Side-chain substitutions in an antibody Fv directed at YhcF

The target was YhcF, a GntR-family DNA-binding transcriptional regulator from Bacillota.

Target sequence: MKIEFDERTPIYIQIMDIIKRDIVTKKLKGGDKLPSVREMAESLKVNPNTVQRAYQELERENVTYTQRGMGTFITENTEKLASLKKEMAKEIIESFVTGMRSLGFNSNEILEIIKEYLKKEVN

Starting Fv, each chain numbered sequentially: VH: EVQLVQSGAEVKKPGSSVKVSCKASGGTSKKYVISWVRQAPGQGLEWMGGYSSRFRVTNYAQKFQGRVTITADESTSTAYMELSSLRSEDTAVYYCARLIRIPSKRTGRILDLMVYWGQGTLVTVSS VL: DIQMTQSPSSLSASVGDRVTITCRASQSIDYDLNWYQQKPGKAPKLLIYDADSLQSGVPSRFSGSGSGTDFTLTISSLQPEDFATYYCQQDYNEEFTFGQGTKLEIK

Modelled complex:
């Protein structure tokens, strides 16, 4: 597996985002087991301690559930899984709006640009 | 409170298999983790693997991968450990242990601790 | 695989002594270390978990400390029932490992 990490964002945050995207896109389901810290570190070519930090932060956010001696599992909390997509989208929206304002667009102009972009899609 | 009772001592020949049972009583939890730990005479403790009833998965120590099989029968509250291709160095006392989930006082993270232990089963491998 | 090394391998002490046993991990395991006591012919008994938390029913003369790679079990005033073998065990990753044990003997 080849993953190219952004140098500006801490690697453990990027690992968390990879896992969250797999959850949102249904590649990972509630109750699924994540690779071991060692397996994930080897796959991503990162320090195992970085993976461990990512897994610990995911557990702190209640995205995962750790059972020691067994592994780390995606939470079965369906409400948490359903809300994750909106939480991730909020970050994307905030970054987009911030970027557009730095270029001098106001709210109405941003809305019009988005509206025109979405019109280009089928349906 | 959980009590674990294991099957009796066994004498086995090299190349054979052994299946040790571990029956739980007293507790009513359907969600549990069982571990198997062995101890050769005069030696230390060695974790072999475990089973999680919640996720219905097993995890084995790499040393035993391919030779150990851990199963459970929830209708009888009994877990089993089977070790195949026995060798003289497999002579040991085999323990089952049931894990309890306790929050860390430091972080609130849930810990899984081997608190309840069976009495041990001596398996002797000799020709 | 995380290797756990205990020191000393054996120790002789008298009732009333203060005893210290150390455990070293081959890599950082944060606070994910447990201590067990085992008497001959008996199953291990959990004493300390999460490096320094006392398990229910364990006397307060037992204490644990440390983090990262270096951990210590201390018995502040040794009692006759404390002569046993002591094991550390890490639960940091998916595969539990034990130290080789420290046998605590009278005298």
């Amino acid at each position: 597996m080849k993953i190219e990490f952004d140098e500006r964002t801490p690697i453990y945050i990027q690992i968390m985002d990879i896992i969250k995207r797999d959850i949102v896109t249904k590649k990972l389901k509630g109750g699924d087991k994540l690779p071991s810290v060692r397996e994930m570190a080897e796959s991503l070519k990162v320090n195992p301690n970085t993976v461990q930090r990512a897994y610990q932060e995911l557990e702190r956010e209640n995205v995962t559930y750790t059972q020691r001696g067994m592994g780390t599992f995606i939470t079965e909390n369906t409400e948490k899984l359903a809300s994750l997509k909106k939480e991730m989208a909020k970050e994307i929206i905030e970054s987009f709006v911030t970027g557009m304002r730095s270029l001098g667009f106001n709210s109405n102009e941003i809305l019009e640009i988005i509206k025109e972009y979405l019109k280009k899609e089928v349906n | 409170e959980v009590q674990l009772v294991q099957s009796g001592a066994e004498v086995k020949k090299p190349g054979s298999s052994v299946k040790v049972s571990c029956k739980a009583s007293g507790g009513t939890s359907k969600k549990y983790v069982i571990s198997w730990v062995r101890q050769a005479p005069g030696q230390g403790l060695e974790w072999m693997g475990g089973y999680s009833s919640r996720f219905r998965v097993t995890n084995y120590a790499q040393k035993f991968q391919g030779r150990v099989t851990i199963t459970a029968d929830e209708s009888t509250s009994t877990a089993y450990m089977e070790l195949s291709s026995l060798r003289s160095e497999d002579t040991a006392v085999y323990y089952c242990a049931r894990l309890i989930r306790i929050p860390s006082k430091r972080t609130g993270r849930i810990l899984d601790l081997m608190v309840y232990w069976g009495q041990g089963t001596l398996v002797t491998v000799s020709s | 695989d995380i290797q756990m090394t205990q020191s000393p391998s054996s120790l002789s002490a008298s009732v009333g002594d203060r005893v210290t046993i150390t455990c070293r991990a081959s890599q950082s395991i944060d606070y994910d270390l447990n201590w067990y006591q085992q008497k001959p012919g008996k199953a291990p008994k959990l004493l300390i978990y999460d490096a320094d938390s006392l398990q229910s029913g364990v006397p307060s003369r037992f204490s644990g400390s440390g983090s990262g790679t270096d951990f210590t079990l201390t018995i502040s005033s040794l009692q006759p029932e404390d002569f046993a073998t002591y094991y550390c065990q890490q639960d940091y990753n998916e595969e539990f490992t034990f130290g080789q044990g420290t046998k605590l003997e009278i005298k």

All structures and effects on binding described here were computed, and none was measured.

The first mutant was H:D112S (H: and L: mark the heavy and light chains; unprefixed residues belong to the target). In the starting design, which served as the template, this CDR-H3 aspartate lay against Q67 and R68 and hydrogen-bonded to the R68 backbone. The mutant was predicted to bind much more weakly and could not be placed reliably on the target. Serine may be too short to preserve that bond, and it lacks a charge to complement R68.

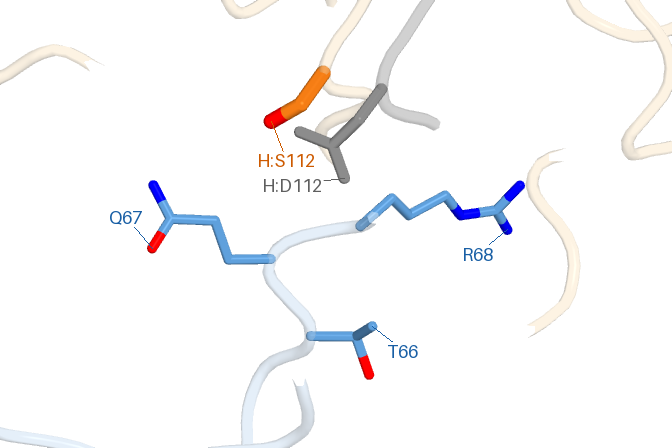
H:D112S near T66, Q67 and R68, with the old side chain gray, the new one orange and target residues blue. Here and below, any dashes link polar atoms that lie close in one sampled model; only those that persist from model to model count as bonds in the text.

H:S52I+L:D32N altered a CDR-H2 serine that hydrogen-bonded to Q67 and touched M70, along with a CDR-L1 aspartate that formed a salt bridge with R68. The pair ranked far worse, and its binding mode was uncertain. Isoleucine lacks the hydroxyl and asparagine the charge, but their effects could not be separated.

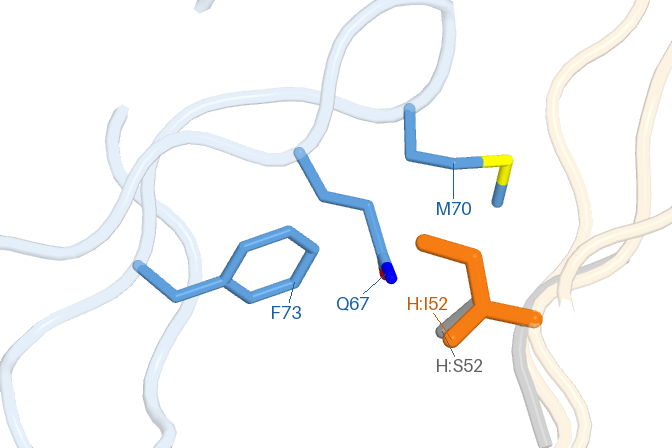
H:S52I beside Q67, M70 and F73, with the mutant overlaid on the template's pose.

L:D32F+L:Y92G replaced the same aspartate and a CDR-L3 tyrosine that rested against Q52. The combination was predicted to be neutral and was not retained. L:F32 lay against R68, and the L:D91 salt bridge to that arginine disappeared. Meanwhile, backbone hydrogen bonds formed from L:G92 to G69 and from L:N93 to G69, M70 and G71. Glycine's flexibility may have allowed this pairing, offsetting the lost ionic contacts.

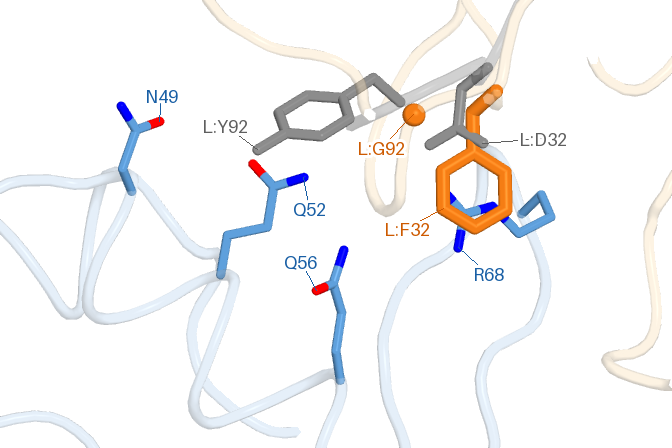
L:D32F+L:Y92G with N49, Q52, Q56 and R68.

H:D112G+L:D32N removed two acidic neighbors of R68, one bonded to its backbone and the other to its side chain. This mutant came out far behind in the prediction, with no dependable placement. The result agreed with a need for H:D112, although the light-chain substitution may have contributed.

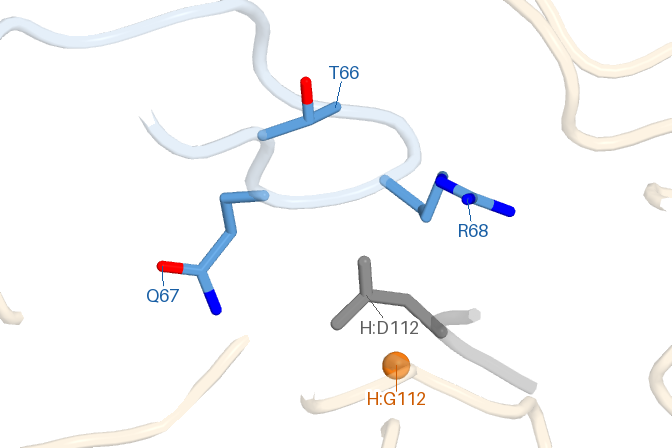
H:D112G near T66, Q67 and R68.

L:D91G changed a CDR-L3 residue that held R68 through a salt bridge, a backbone hydrogen bond and close packing. It was predicted to be deleterious. The glycine only grazed R68, and H:F55 lost contact with Q67. New hydrogen bonds from L:Y92 to Q56 and between the L:N93 and G69 backbones apparently did not make up for the looser hold on the arginine.

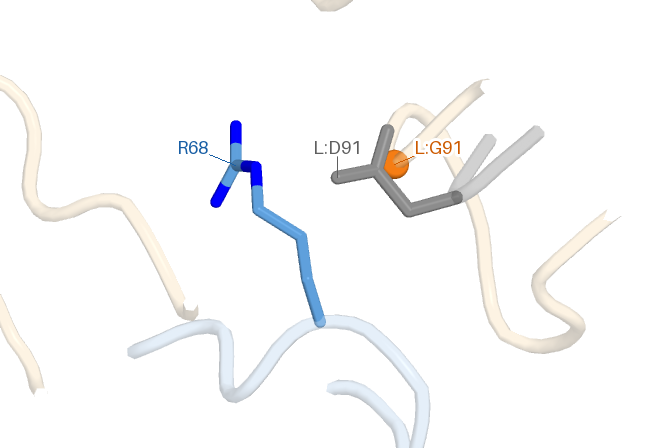
L:D91G beside R68.

In H:N59I+L:D32N, the substitution at the R68 salt bridge accompanied one at a CDR-H2 asparagine that bonded to the G69 backbone and touched M70. Predicted binding was much weaker, and no trustworthy complex emerged. An isoleucine side chain cannot form that hydrogen bond. However, L:D32N was present in each of these poorly ranked pairs and was never tested alone, so the cause remained open.

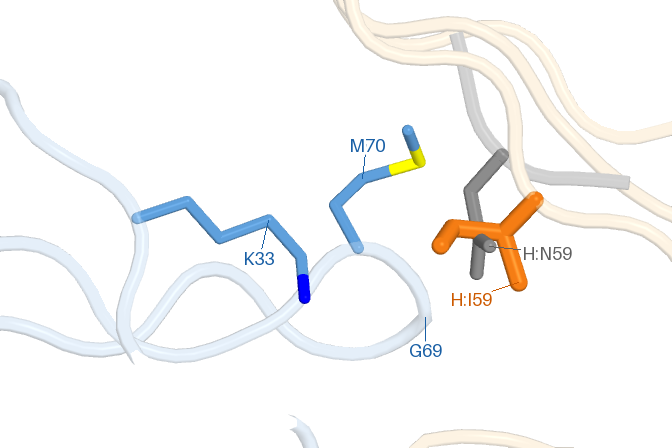
H:N59I with K33, G69 and M70.

H:F55M exchanged a CDR-H2 ring that lay against G31, Y65, Q67 and F73. The mutant ranked worse, and its position on the target was unresolved. Methionine is also hydrophobic, but a flexible chain probably suits this partly aromatic surface less well than a flat, rigid ring.

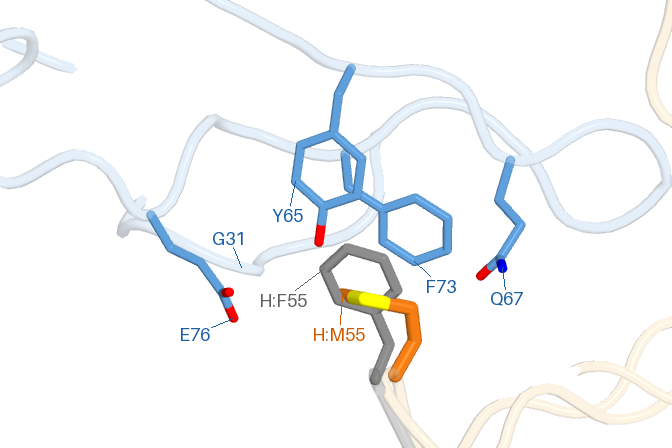
H:F55M among G31, Y65, Q67, F73 and E76.

H:R109L replaced a CDR-H3 arginine that formed a salt bridge with E59 while sitting near the positively charged R68. It was predicted to bind more tightly and became the template. The leucine settled against Q56, E59 and R60 on a target helix, although H:R54 lost its salt bridge to E76 and L:D91 no longer packed closely with R68. Relief of repulsion, together with nonpolar contact along the helix side chains, plausibly outweighed the losses.

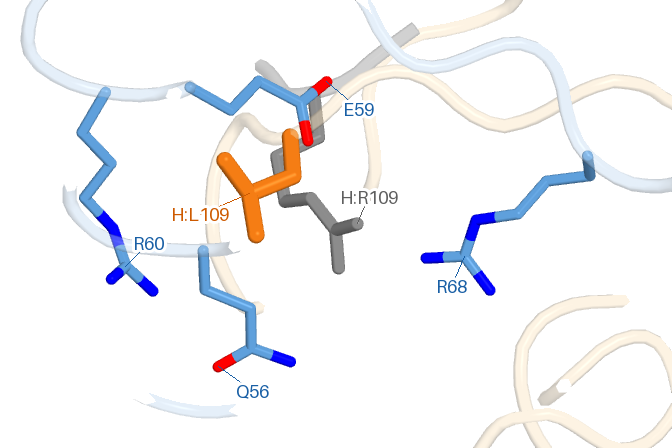
H:R109L with Q56, E59, R60 and R68.

H:V57T+H:I110K was built on this template. The CDR-H2 valine touched F73, whereas the CDR-H3 isoleucine only brushed E59 and R68. The pair came out ahead in the prediction, and both substitutions were carried forward. Threonine, similar in shape to valine, kept the F73 contact, and lysine remained at the margin. The contacts did not explain the gain, and neither substitution could be credited alone.

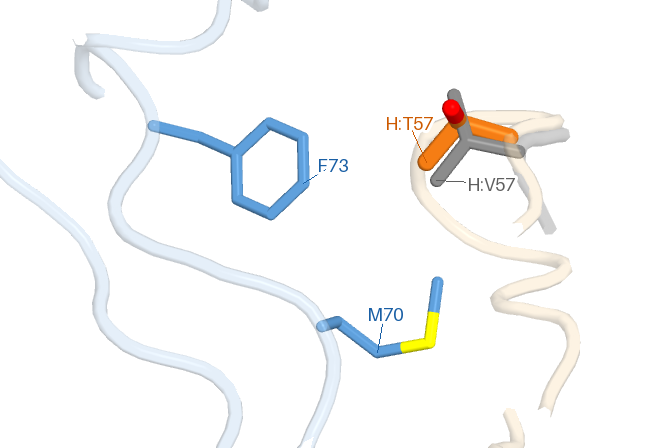
H:V57T near M70 and F73.

H:T58M+H:R101V combined a CDR-H2 position in marginal contact with M70 and a well-connected one in CDR-H3. In the current template, H:R101 formed a salt bridge with E59, lay along Y65, and hydrogen-bonded to Y65 and the T66 backbone. The pair was expected to hurt binding greatly and yielded no reliable structure of the complex. Loss of the arginine was the likelier cause, since valine has neither its reach nor its polar groups, but an effect of the methionine was not excluded.

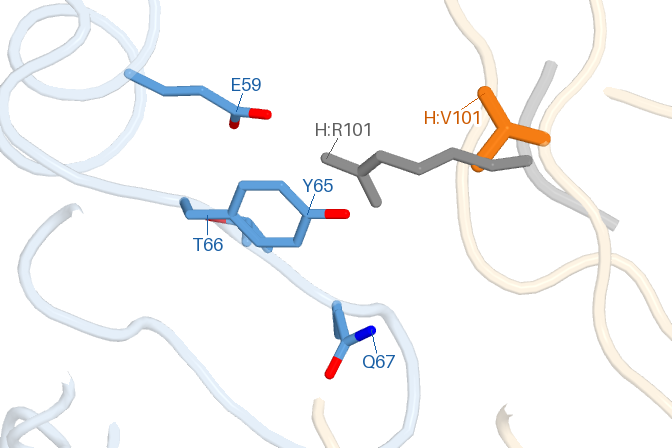
H:R101V with E59, Y65, T66 and Q67, the mutant superimposed on the template's pose.

H:R56K changed a CDR-H2 residue that had no persistent contact with the target. The prediction was essentially unchanged, and the template was kept. Lysine preserved the charge and likewise made no lasting contact.

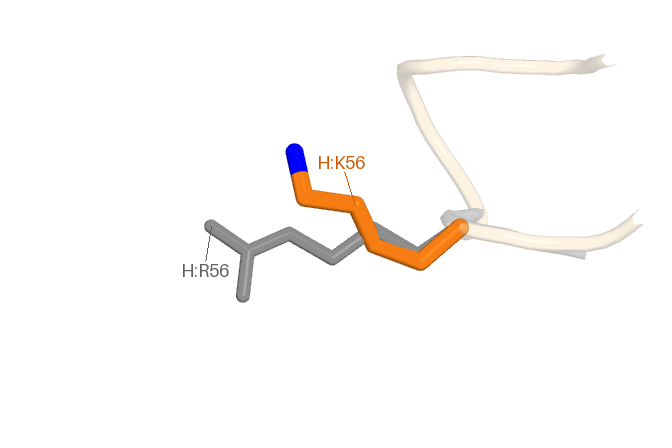
H:R56K, with no target residue near enough to be drawn.

H:N59T+L:E94Q altered the asparagine that engaged G69 and M70, and a CDR-L3 glutamate that formed a salt bridge with K33 and touched S36, M70 and G71. The mutant was predicted to bind more weakly. Threonine kept the M70 contact but lost the bond to G69. Glutamine still touched M70 and G71, but left S36 and offered K33 only a hydrogen bond. The shorter reach, the missing charge or both could have been responsible.

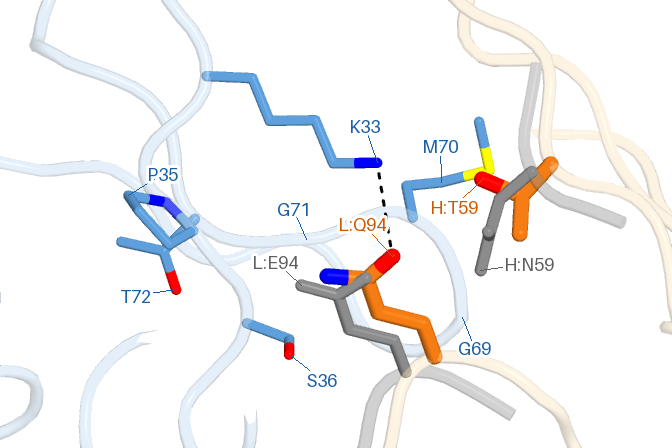
H:N59T+L:E94Q with K33, P35, S36, G69, M70, G71 and T72.

H:G50Y introduced a large ring at a CDR-H2 position that scarcely reached M70. It ranked far worse. The tyrosine contacted M70 and bonded to the G69 and M70 backbones, but the Fv shifted on the target. H:F55 now met M70, H:T57 met K33 and H:R101 bonded to Q67, while H:S52 lost Q67 and M70, and H:R54 lost its bond to Y65. There was probably no room for the ring in the original arrangement.

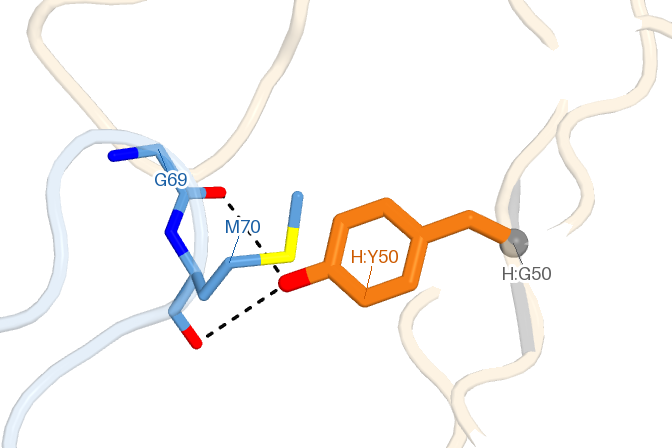
H:G50Y with G69 and M70, the template overlaid on the mutant's pose.

H:I100V shortened a CDR-H3 side chain that did not consistently touch the target. It was predicted to be neutral and was not adopted. Valine also stayed clear of the target, so the missing methylene apparently mattered little.

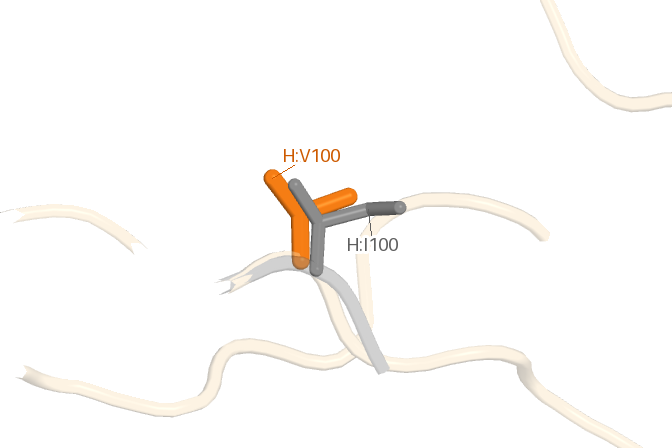
H:I100V, with no target residue within drawing range.

H:R101I replaced only the arginine that linked E59, Y65 and T66. Binding was predicted to be much weaker. Isoleucine made just a glancing contact with Y65, and neither a restored salt bridge from H:R54 to E76 nor a new contact between H:K110 and Y65 compensated. Together with the valine mutant, this suggested that a branched hydrophobic residue could not stand in for the long, charged hydrogen-bond donor.

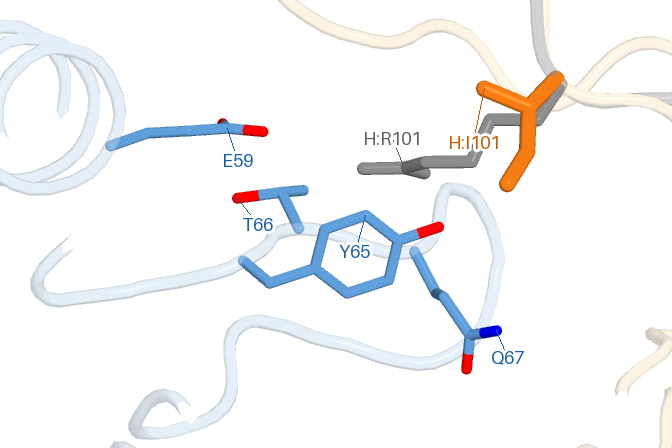
H:R101I with E59, Y65, T66 and Q67.

The best design overall carried H:V57T+H:R109L+H:I110K. It ranked far better than the starting Fv, and its interface was predicted with moderate confidence.

Final sequence: VH: EVQLVQSGAEVKKPGSSVKVSCKASGGTSKKYVISWVRQAPGQGLEWMGGYSSRFRTTNYAQKFQGRVTITADESTSTAYMELSSLRSEDTAVYYCARLIRIPSKRTGLKLDLMVYWGQGTLVTVSS VL: DIQMTQSPSSLSASVGDRVTITCRASQSIDYDLNWYQQKPGKAPKLLIYDADSLQSGVPSRFSGSGSGTDFTLTISSLQPEDFATYYCQQDYNEEFTFGQGTKLEIK

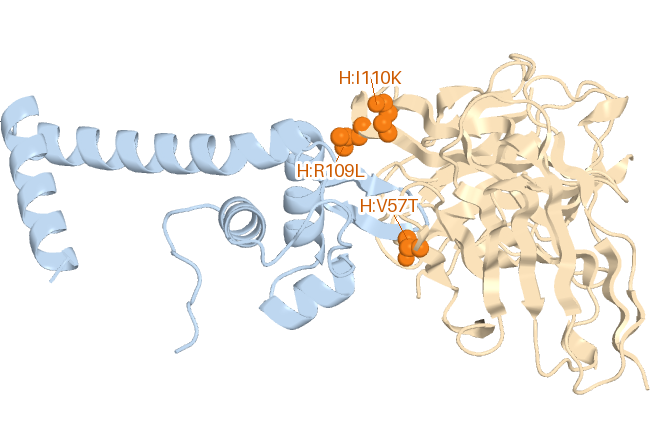
The final complex, with the target pale blue, the Fv pale orange and side chains that differ from the start as orange spheres.

The predictions favored a binder that surrounded the target's R68–G69 loop and its flanking strands. Single substitutions supported aspartates at H:112 and L:91 beside R68, an aromatic ring at H:55 against Y65 and F73, and an arginine at H:101 reaching E59, Y65 and T66. On the helix bearing Q56, E59 and R60, leucine at H:109 was preferred to an arginine that came close to R68. H:T57 and H:K110 were favored as a pair.

Evidence for the hydrogen-bonding H:S52 and H:N59 and the acidic L:E94 and L:D32 came only from combined substitutions, and L:D32 could be replaced by phenylalanine when L:92 was glycine. H:56 and H:100 tolerated conservative changes. The predictions argued against a large side chain at H:50, against trading the H:55 ring for a flexible chain or H:R101 for a shorter hydrophobic residue, and against removing the acidic groups around R68 without compensating contacts.